# Nanobody variants against an ATP-dependent RNA helicase

The starting design is a 116-residue nanobody (VHH) modelled against an ATP-dependent RNA helicase from Gammaproteobacteria. The target sequence may represent just one domain of the protein.

Target: MRPARQPLLPLAAEMATLCIDGGKKAKMRPGDILGALTGDIGLDGADIGKINVHPMHVYVAVRQAVAQKACKQLQNGKIKGKSCRVRLLK

Starting design: QLQLVESGGGLVQAGGSLRLSCTASGSTGNAGWFRQGPGKEREFVAYISSSGGSTYYADSVKGRFTISRDNAKNTLYLQMNSLKSEDTAVYYCAAFDLGPYGLWVWGKGTRVTVSS

In silico complex, binder last:
């Protein structure tokens, strides 16, 4: 993700990506990810960007300011009742 | 800035029906309904793709709730049938803002109370 050509806000340049193991094979749906992040994990919904669900992984954009918190709390939490490996990619 | 406003909540008897609406100030991407019951964490209810071609439901509401959208009106709907007391919650709509910054936006919620 890159900043806009005429940026209105620097927020686009300040996103990080979480990689969550599981994906479609683990029956993870975009709603499950969004719900977990804003519910159990407690992120502000406005800090969450695009969610991409692949067969074995989910990629979630989050604001850089919350990326470490989100990663650690997801590592200690559950999605669909199961613990998940989570990595911060940038 | 994309804004979302929910409406249609209220008091309803168990077994009854309600239809929630969520009007967006502009075009949205993927969207969904979430809820938070008394003393509970926010949970997923229903999710719909930007085109309306794909829908997903939490197991607790499958067969009773239907998510839909009218993109010409920038409006998202949740038809709730066969309501149960456990459906009592504040219901929030959420939608992906397709603007240059790509973030989810949330409404303030509408309260649904299901009485026995």
């Amino acid at each position: 993700m890159r900043p806009a050509r005429q940026p209105l806000l620097p927020l686009a340049a300040e996103m990080a990506t979480l990689c969550i193991d599981g994906g479609k094979k683990a029956k993870m749906r975009p709603g499950d990810i969004l719900g977990a992040l804003t519910g159990d994990i407690g992120l502000d919904g406005a800090d969450i960007g695009k969610i991409n669900v692949h067969p074995m992984h989910v990629y979630v954009a989050v604001r850089q300011a919350v990326a470490q918190k989100a990663c650690k709390q997801l590592q200690n939490g559950k999605i669909k009742g199961k613990s998940c490996r989570v990595r911060l990619l940038k | 800035q994309l804004q979302l406003v929910e409406s249609g909540g209220g008091l309803v008897q168990a077994g009854g029906s309600l239809r929630l609406s969520c009007t967006a100030s502009g075009s949205t991407g993927n969207a969904g309904w979430f809820r938070q019951g008394p003393g509970k964490e926010r949970e997923f209810v229903a999710y719909i793709s930007s085109s309306g071609g794909s829908t997903y439901y939490a197991d607790s509401v499958k067969g009773r709730f239907t998510i839909s959208r009218d993109n010409a009106k920038n409006t998202l709907y949740l038809q709730m049938n066969s309501l149960k007391s456990e459906d009592t919650a504040v219901y929030y709509c959420a939608a992906f803002d397709l603007g240059p910054y790509g973030l989810w936006v949330w409404g303030k919620g509408t309260r649904v109370t299901v009485s026995s």

Every structure and binding outcome here comes from computation rather than experiment. Numbering is sequential along each chain and follows no antibody scheme.

The binder's F34, F44 and Y47 gather around the target's helical P30, G31, L34 and G35, while its Y56 and Y57 meet R29 in the preceding target loop. Binder W104 and W106 both lie against target L34, and W104 also hydrogen-bonds to the target backbone at I48 and G49. In CDR3, the third binding loop, F96 rests on target G49 and K50, Y101 on target L8, L9 and A12, and L103 on target M15.

Each variant is made from the running best and compared with it, beginning with this design.

## 1. W104T

Does W104T help or hurt?

It hurts predicted binding badly. The binder's tryptophan lies against target L34 and I48, pairs its backbone with that of I48, and hydrogen-bonds to the backbone of G49. With threonine, the binder has no reliable placement on the target. The short side chain probably cannot fill the space that the indole ring occupies.

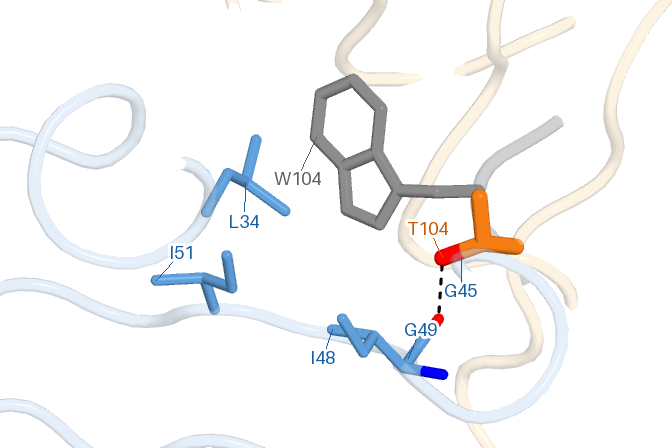
W104T, with the old side chain in gray, the new one in orange, and target L34, G45, I48, G49 and I51 in blue. Here and below, any dashes link polar atoms that lie close in one sampled model; the description keeps to bonds found in a majority of the models.

## 2. F96W

Is the F96W variant worth pursuing for binding?

No, it is predicted to bind far worse. Binder F96 rests on G49 and K50 in a target strand, and the tryptophan version yields no trustworthy complex. The mutation keeps the position aromatic but enlarges it, which suggests there is little spare room against this strand.

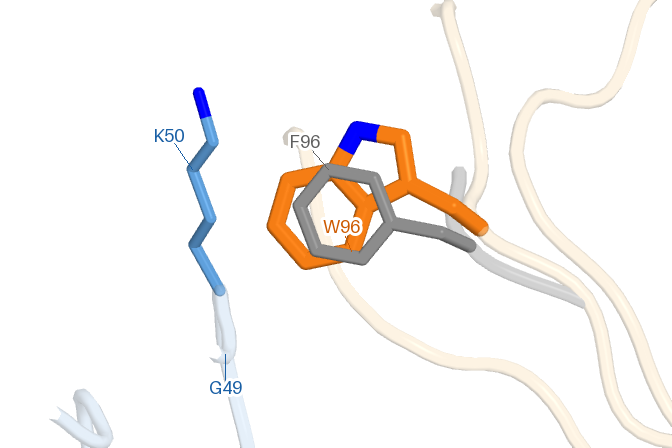
F96W laid onto the earlier design's pose, beside target G49 and K50.

## 3. W104L

A quick check on W104L: gain, loss, or wash?

A large predicted loss. Leucine seems a reasonable partner for target L34 and I48, the nonpolar residues that the tryptophan touches, yet the variant cannot be placed with confidence. Hydrophobicity alone appears insufficient, as leucine has neither the broad face of an indole nor its hydrogen-bond donor.

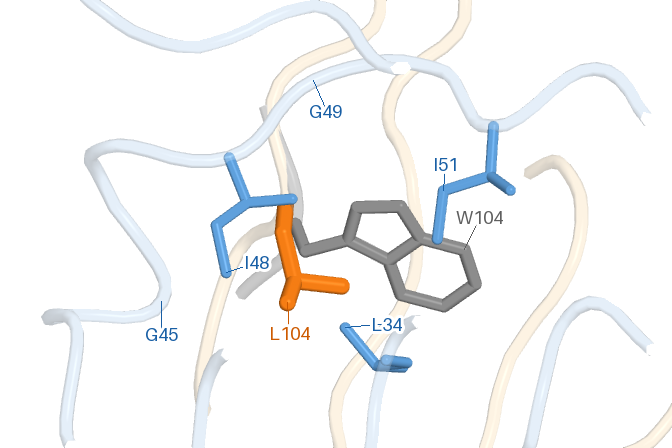
W104L among target L34, I48, G49 and I51.

## 4. L103P

Is L103P a good idea or a bad idea for binding?

A bad idea, as predicted binding drops steeply. Binder L103 touches target M15, whereas the proline variant has no dependable fit. Proline restricts the backbone and removes its amide hydrogen, so it may distort the loop just where the neighboring W104 pairs with the target backbone.

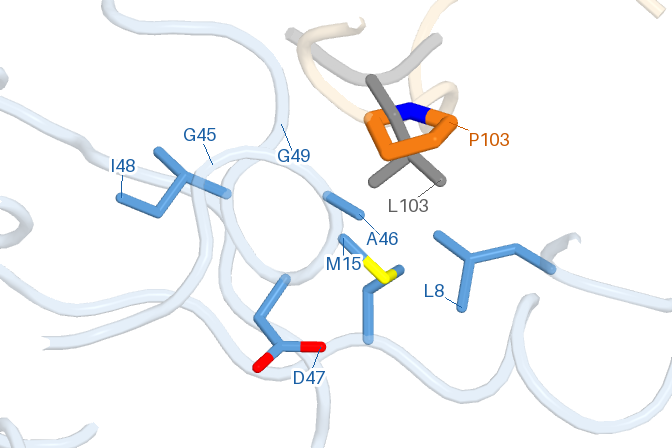
L103P near target M15, A46, D47 and I48.

## 5. Y47R

What consequence does Y47R have for binding?

Predicted binding becomes much weaker. The binder's tyrosine covers P30 and G31 at the start of a target helix, and with arginine the complex becomes uncertain. Proline and glycine offer a surface suited to a flat ring, with no charge to attract an arginine. Repulsion from nearby target R29 may add to the cost.

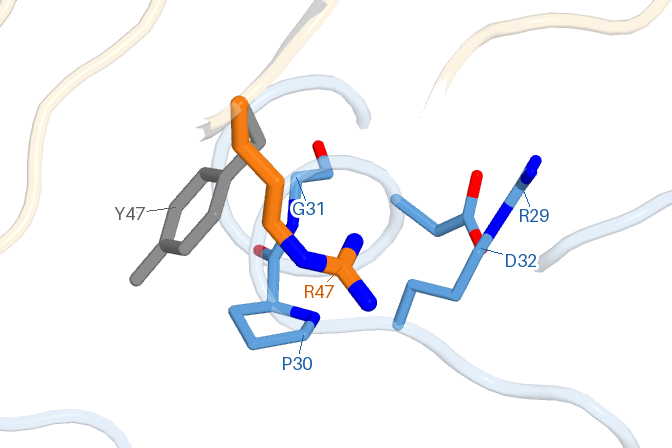
Y47R laid onto the earlier design's pose, with target R29, P30, G31 and D32.

## 6. Y47K and Y56W

Do Y47K and Y56W together help or hurt?

They hurt, and the predicted drop is large. In the running best, binder Y47 covers target P30 and G31, and binder Y56 leans on target R29. Neither replacement can be positioned reliably. Lysine plausibly shares arginine's problem at position 47, but the pair does not reveal what either mutation does alone.

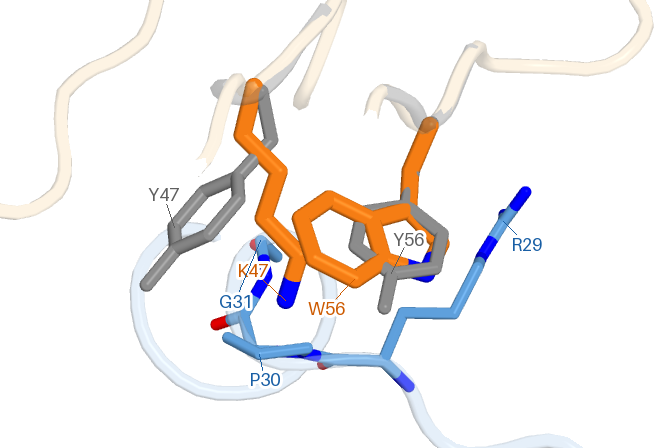
Y47K and Y56W laid onto the earlier design's pose, with target R29, P30 and G31.

## 7. W104Q

Is the W104Q variant worth pursuing?

No, its computed binding is far worse, and no convincing arrangement replaces the tryptophan's contacts with target L34, I48 and G49. Glutamine can donate a hydrogen bond, as indole can, but it brings little nonpolar surface. A donor without the ring is apparently not enough.

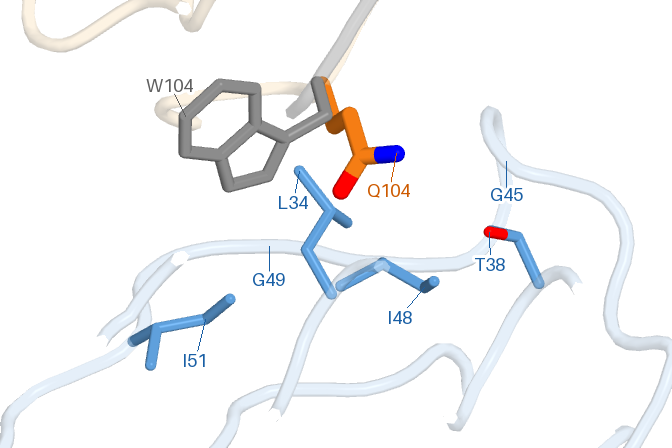
W104Q laid onto the earlier design's pose, near target L34, T38, I48 and G49.

## 8. W104I

Is W104I a gain, a loss, or a wash?

A heavy loss in predicted binding. Isoleucine leaves the binder without a well-defined position, where tryptophan sits against target L34 and I48. This agrees with the leucine result and suggests that a compact aliphatic group cannot span the gap between the target's helix and loop.

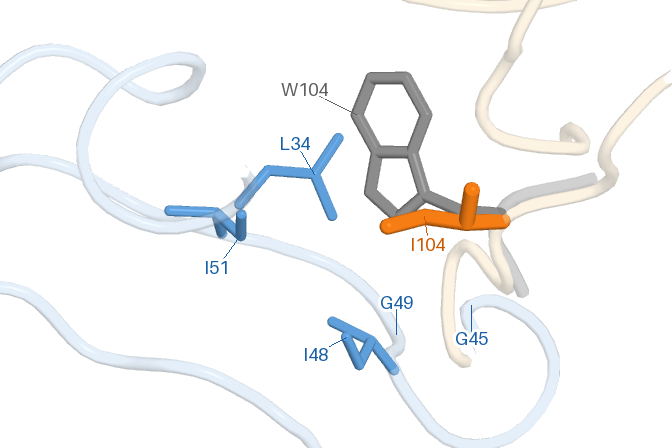
W104I among target L34, G45, I48 and G49.

## 9. S51K and W104T

S51K with W104T: good idea or bad idea?

A bad idea, with predicted binding falling sharply. Binder S51 makes no lasting contact with the target, while W104 engages target L34, I48 and G49. The double mutant gives no reliable complex. W104T already causes a large drop alone and could explain this one, leaving the effect of S51K unknown.

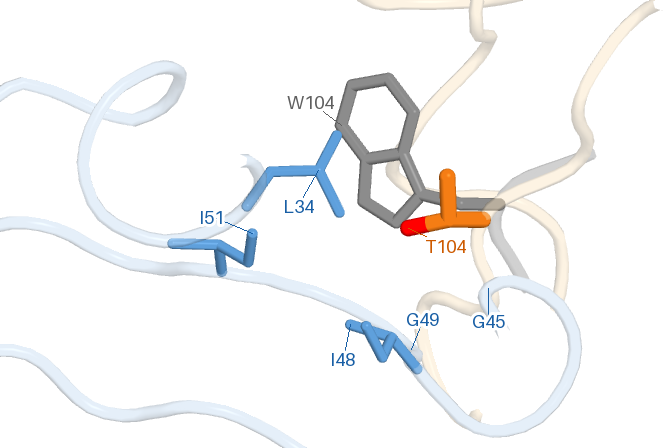
W104T, with the variant laid onto the earlier design's pose, near target L34, I48 and G49.

## 10. Y47L

What does Y47L do to binding?

Predicted binding becomes weaker, though the drop is smaller than with arginine. The tyrosine's contact with target P30 and G31 gives way to an uncertain placement. Leucine may retain some useful nonpolar character while covering this surface less well than a ring.

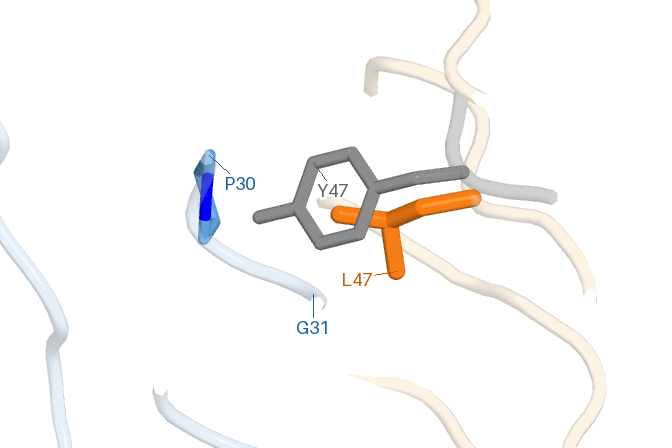
Y47L beside target P30 and G31.

## 11. Y101L

Does Y101L help or hurt?

Neither, as predicted binding stays about the same. Binder Y101 touches target L8, L9 and A12 and hydrogen-bonds to the backbone of L8 and L9. Leucine gives these up and only grazes target A13 and R63. The tyrosine's contacts look substantial but seem to contribute little. The running best is unchanged.

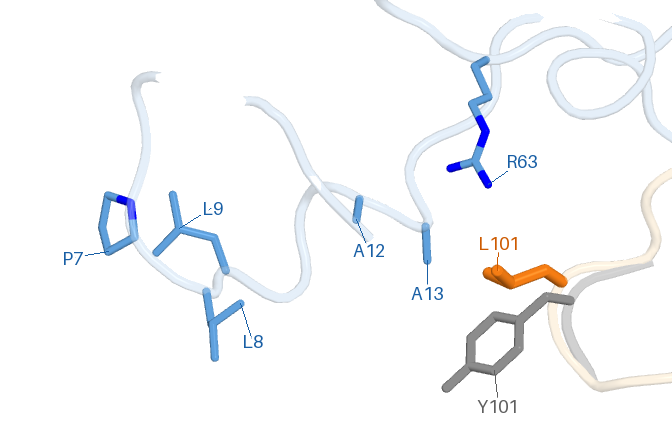
Y101L near target L8, L9, A12, A13 and R63.

## 12. Y47R and F96L

Is the variant with Y47R and F96L worth pursuing?

No, it is expected to bind far worse. The binder loses the rings that rest on target P30 and G31 and on target G49 and K50, and the new contacts are too uncertain to read. Because Y47R is so damaging alone, this result says little about F96L.

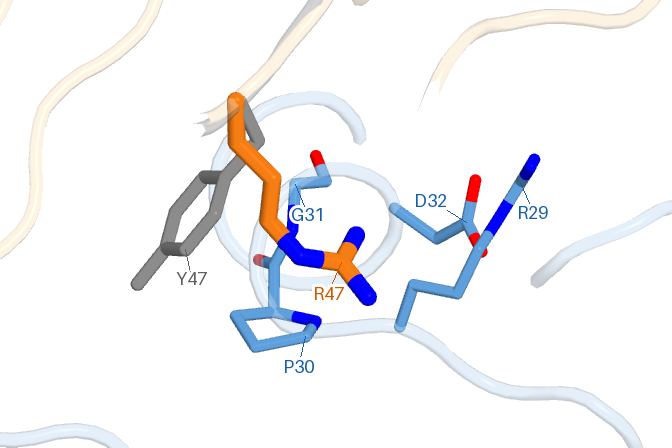
Y47R, with the variant laid onto the earlier design's pose, beside target R29, P30, G31 and D32.

## 13. Y101F

A quick check on Y101F: gain, loss, or wash?

A wash in predicted binding, so the tyrosine stays. Phenylalanine lacks the hydroxyl, and the position loses its hold on target L8, L9 and A12 without finding another lasting partner. Together with Y101L, this suggests that the interface does not depend on this side chain.

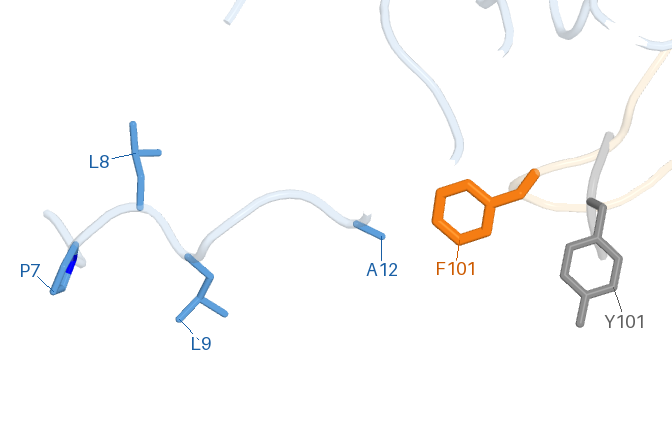
Y101F near target P7, L8, L9 and A12.

## 14. L103R

Is L103R a good idea or a bad one?

Neither, really. Predicted binding holds about steady, and the mutation is not kept. Leucine touches target M15, whereas arginine lies against target A46. Elsewhere, binder D59 gains a salt bridge with target R29. Binder W104 gains packing and a backbone hydrogen bond with target G45, while binder W106 loses its contact there.

These changes may roughly cancel. Tolerance of arginine also suggests that proline's problem at this position is backbone geometry.

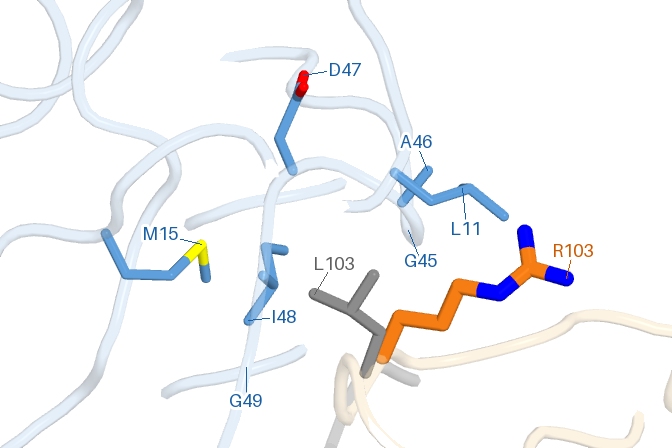
L103R near target M15, G45, A46 and I48.

## 15. F96L and G102Y

What consequence do F96L and G102Y have together?

Predicted binding becomes much stronger, and this variant is the new running best. Binder L96 only brushes target G49 and K50, where phenylalanine rests against them. At binder position 102, glycine's faint contact with target I48, G49 and K50 becomes tyrosine packing against K50. Binder W106 also gains a hydrogen bond to the backbone of target G45.

The smaller leucine may relieve crowding, or the tyrosine may add useful surface. This variant alone cannot separate the two.

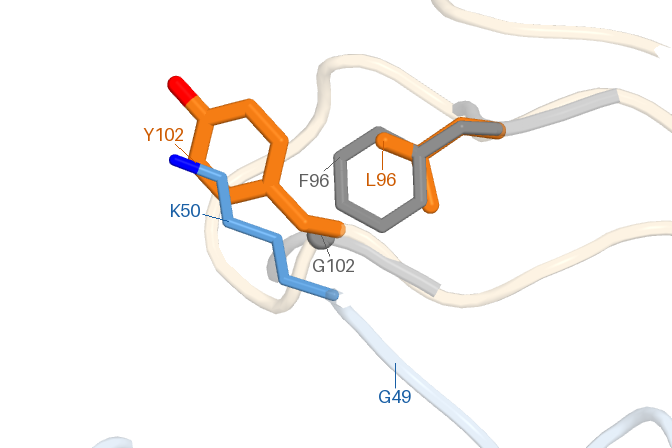
F96L and G102Y beside target G49 and K50.

## 16. N30D

Does N30D help or hurt?

It helps predicted binding, and joins F96L and G102Y in the running best. Neither asparagine nor aspartate at this binder position keeps in contact with the target, so direct contacts do not explain the gain. Elsewhere, binder Y56 gains a hydrogen bond to the backbone of target G31, and binder K62 is no longer close to the similarly charged target R29. An indirect effect through charge or loop shape is possible.

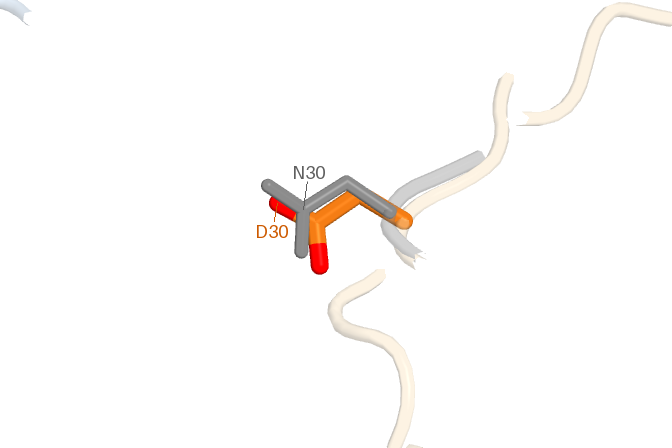
N30D, with no target residue close enough to be drawn.

## 17. W104V

Is the W104V variant worth pursuing for binding?

No, it is predicted to bind far worse, and the running best stands. There, binder W104 lies against target L34, I48 and G49 and hydrogen-bonds to the backbone of I48 and G49. Valine leaves no credible bound arrangement. Like the other replacements at this position, it is probably too small to stand in for the indole.

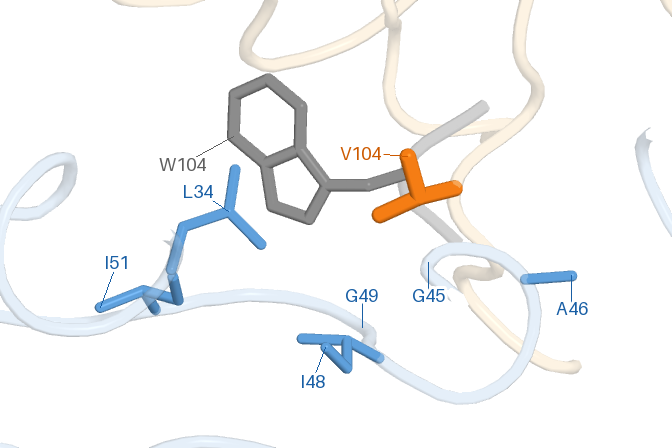
W104V among target L34, A46, I48, G49 and I51.

## 18. Y102G

Y102G: good idea or bad idea for binding?

A good idea, as predicted affinity rises and the return to glycine becomes the running best. The binder gives up the tyrosine's packing and backbone hydrogen bond with target K50, leaving only light contact with target I48, G49 and K50. Its neighboring L103, however, gains packing against target I48. Glycine's flexibility may let the loop settle more comfortably.

Since removing the tyrosine helps here, F96L is the likely source of the gain in variant 15.

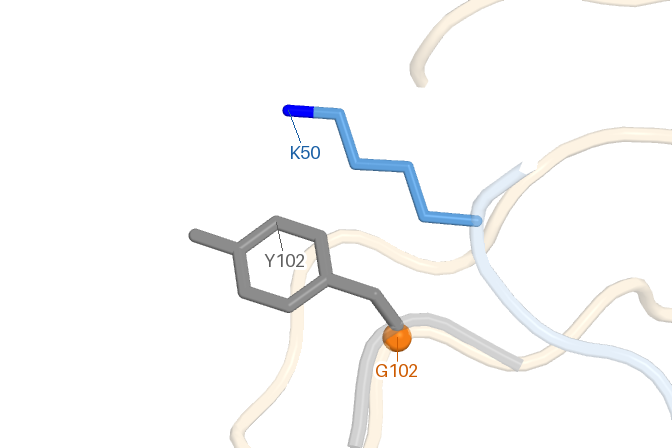
Y102G beside target K50.

## What this target wants from a binder

The best design overall is variant 18, which differs from the start by N30D and F96L. It is predicted to bind far better than the starting design, and its interface is modelled with confidence.

Final design: QLQLVESGGGLVQAGGSLRLSCTASGSTGDAGWFRQGPGKEREFVAYISSSGGSTYYADSVKGRFTISRDNAKNTLYLQMNSLKSEDTAVYYCAALDLGPYGLWVWGKGTRVTVSS

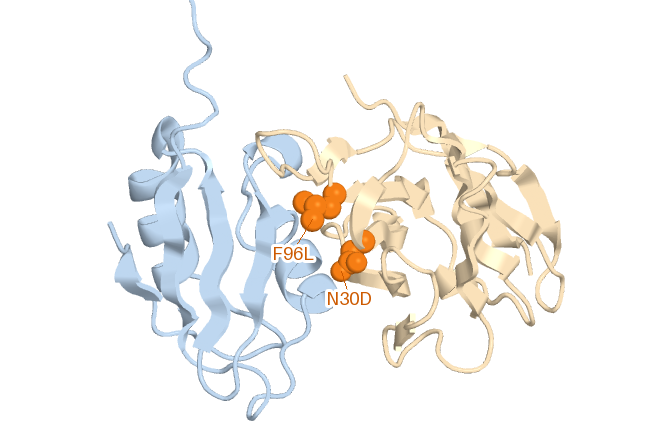
The final complex, with the target in pale blue, the binder in pale orange, and the side chains changed by N30D and F96L as orange spheres.

The predictions favor tryptophan at binder position 104, where it spans target L34, I48 and G49 and hydrogen-bonds to the target backbone. They also favor tyrosine at binder position 47, over target P30 and G31. Binder F34, F44, Y56, Y57 and W106 complete this largely aromatic surface, although no variant tests them individually.

At binder position 96, facing the target's G49 and K50 strand, a modest nonpolar side chain such as leucine appears preferable to a ring. Glycine is favored over tyrosine at binder position 102, and aspartate over asparagine at 30. Binder position 101 tolerates leucine or phenylalanine, and 103 tolerates arginine, with no clear predicted gain.

The changes to avoid in the binder, according to these predictions, are a smaller side chain at 104, a positive charge or leucine at 47, tryptophan at 96, and proline at 103.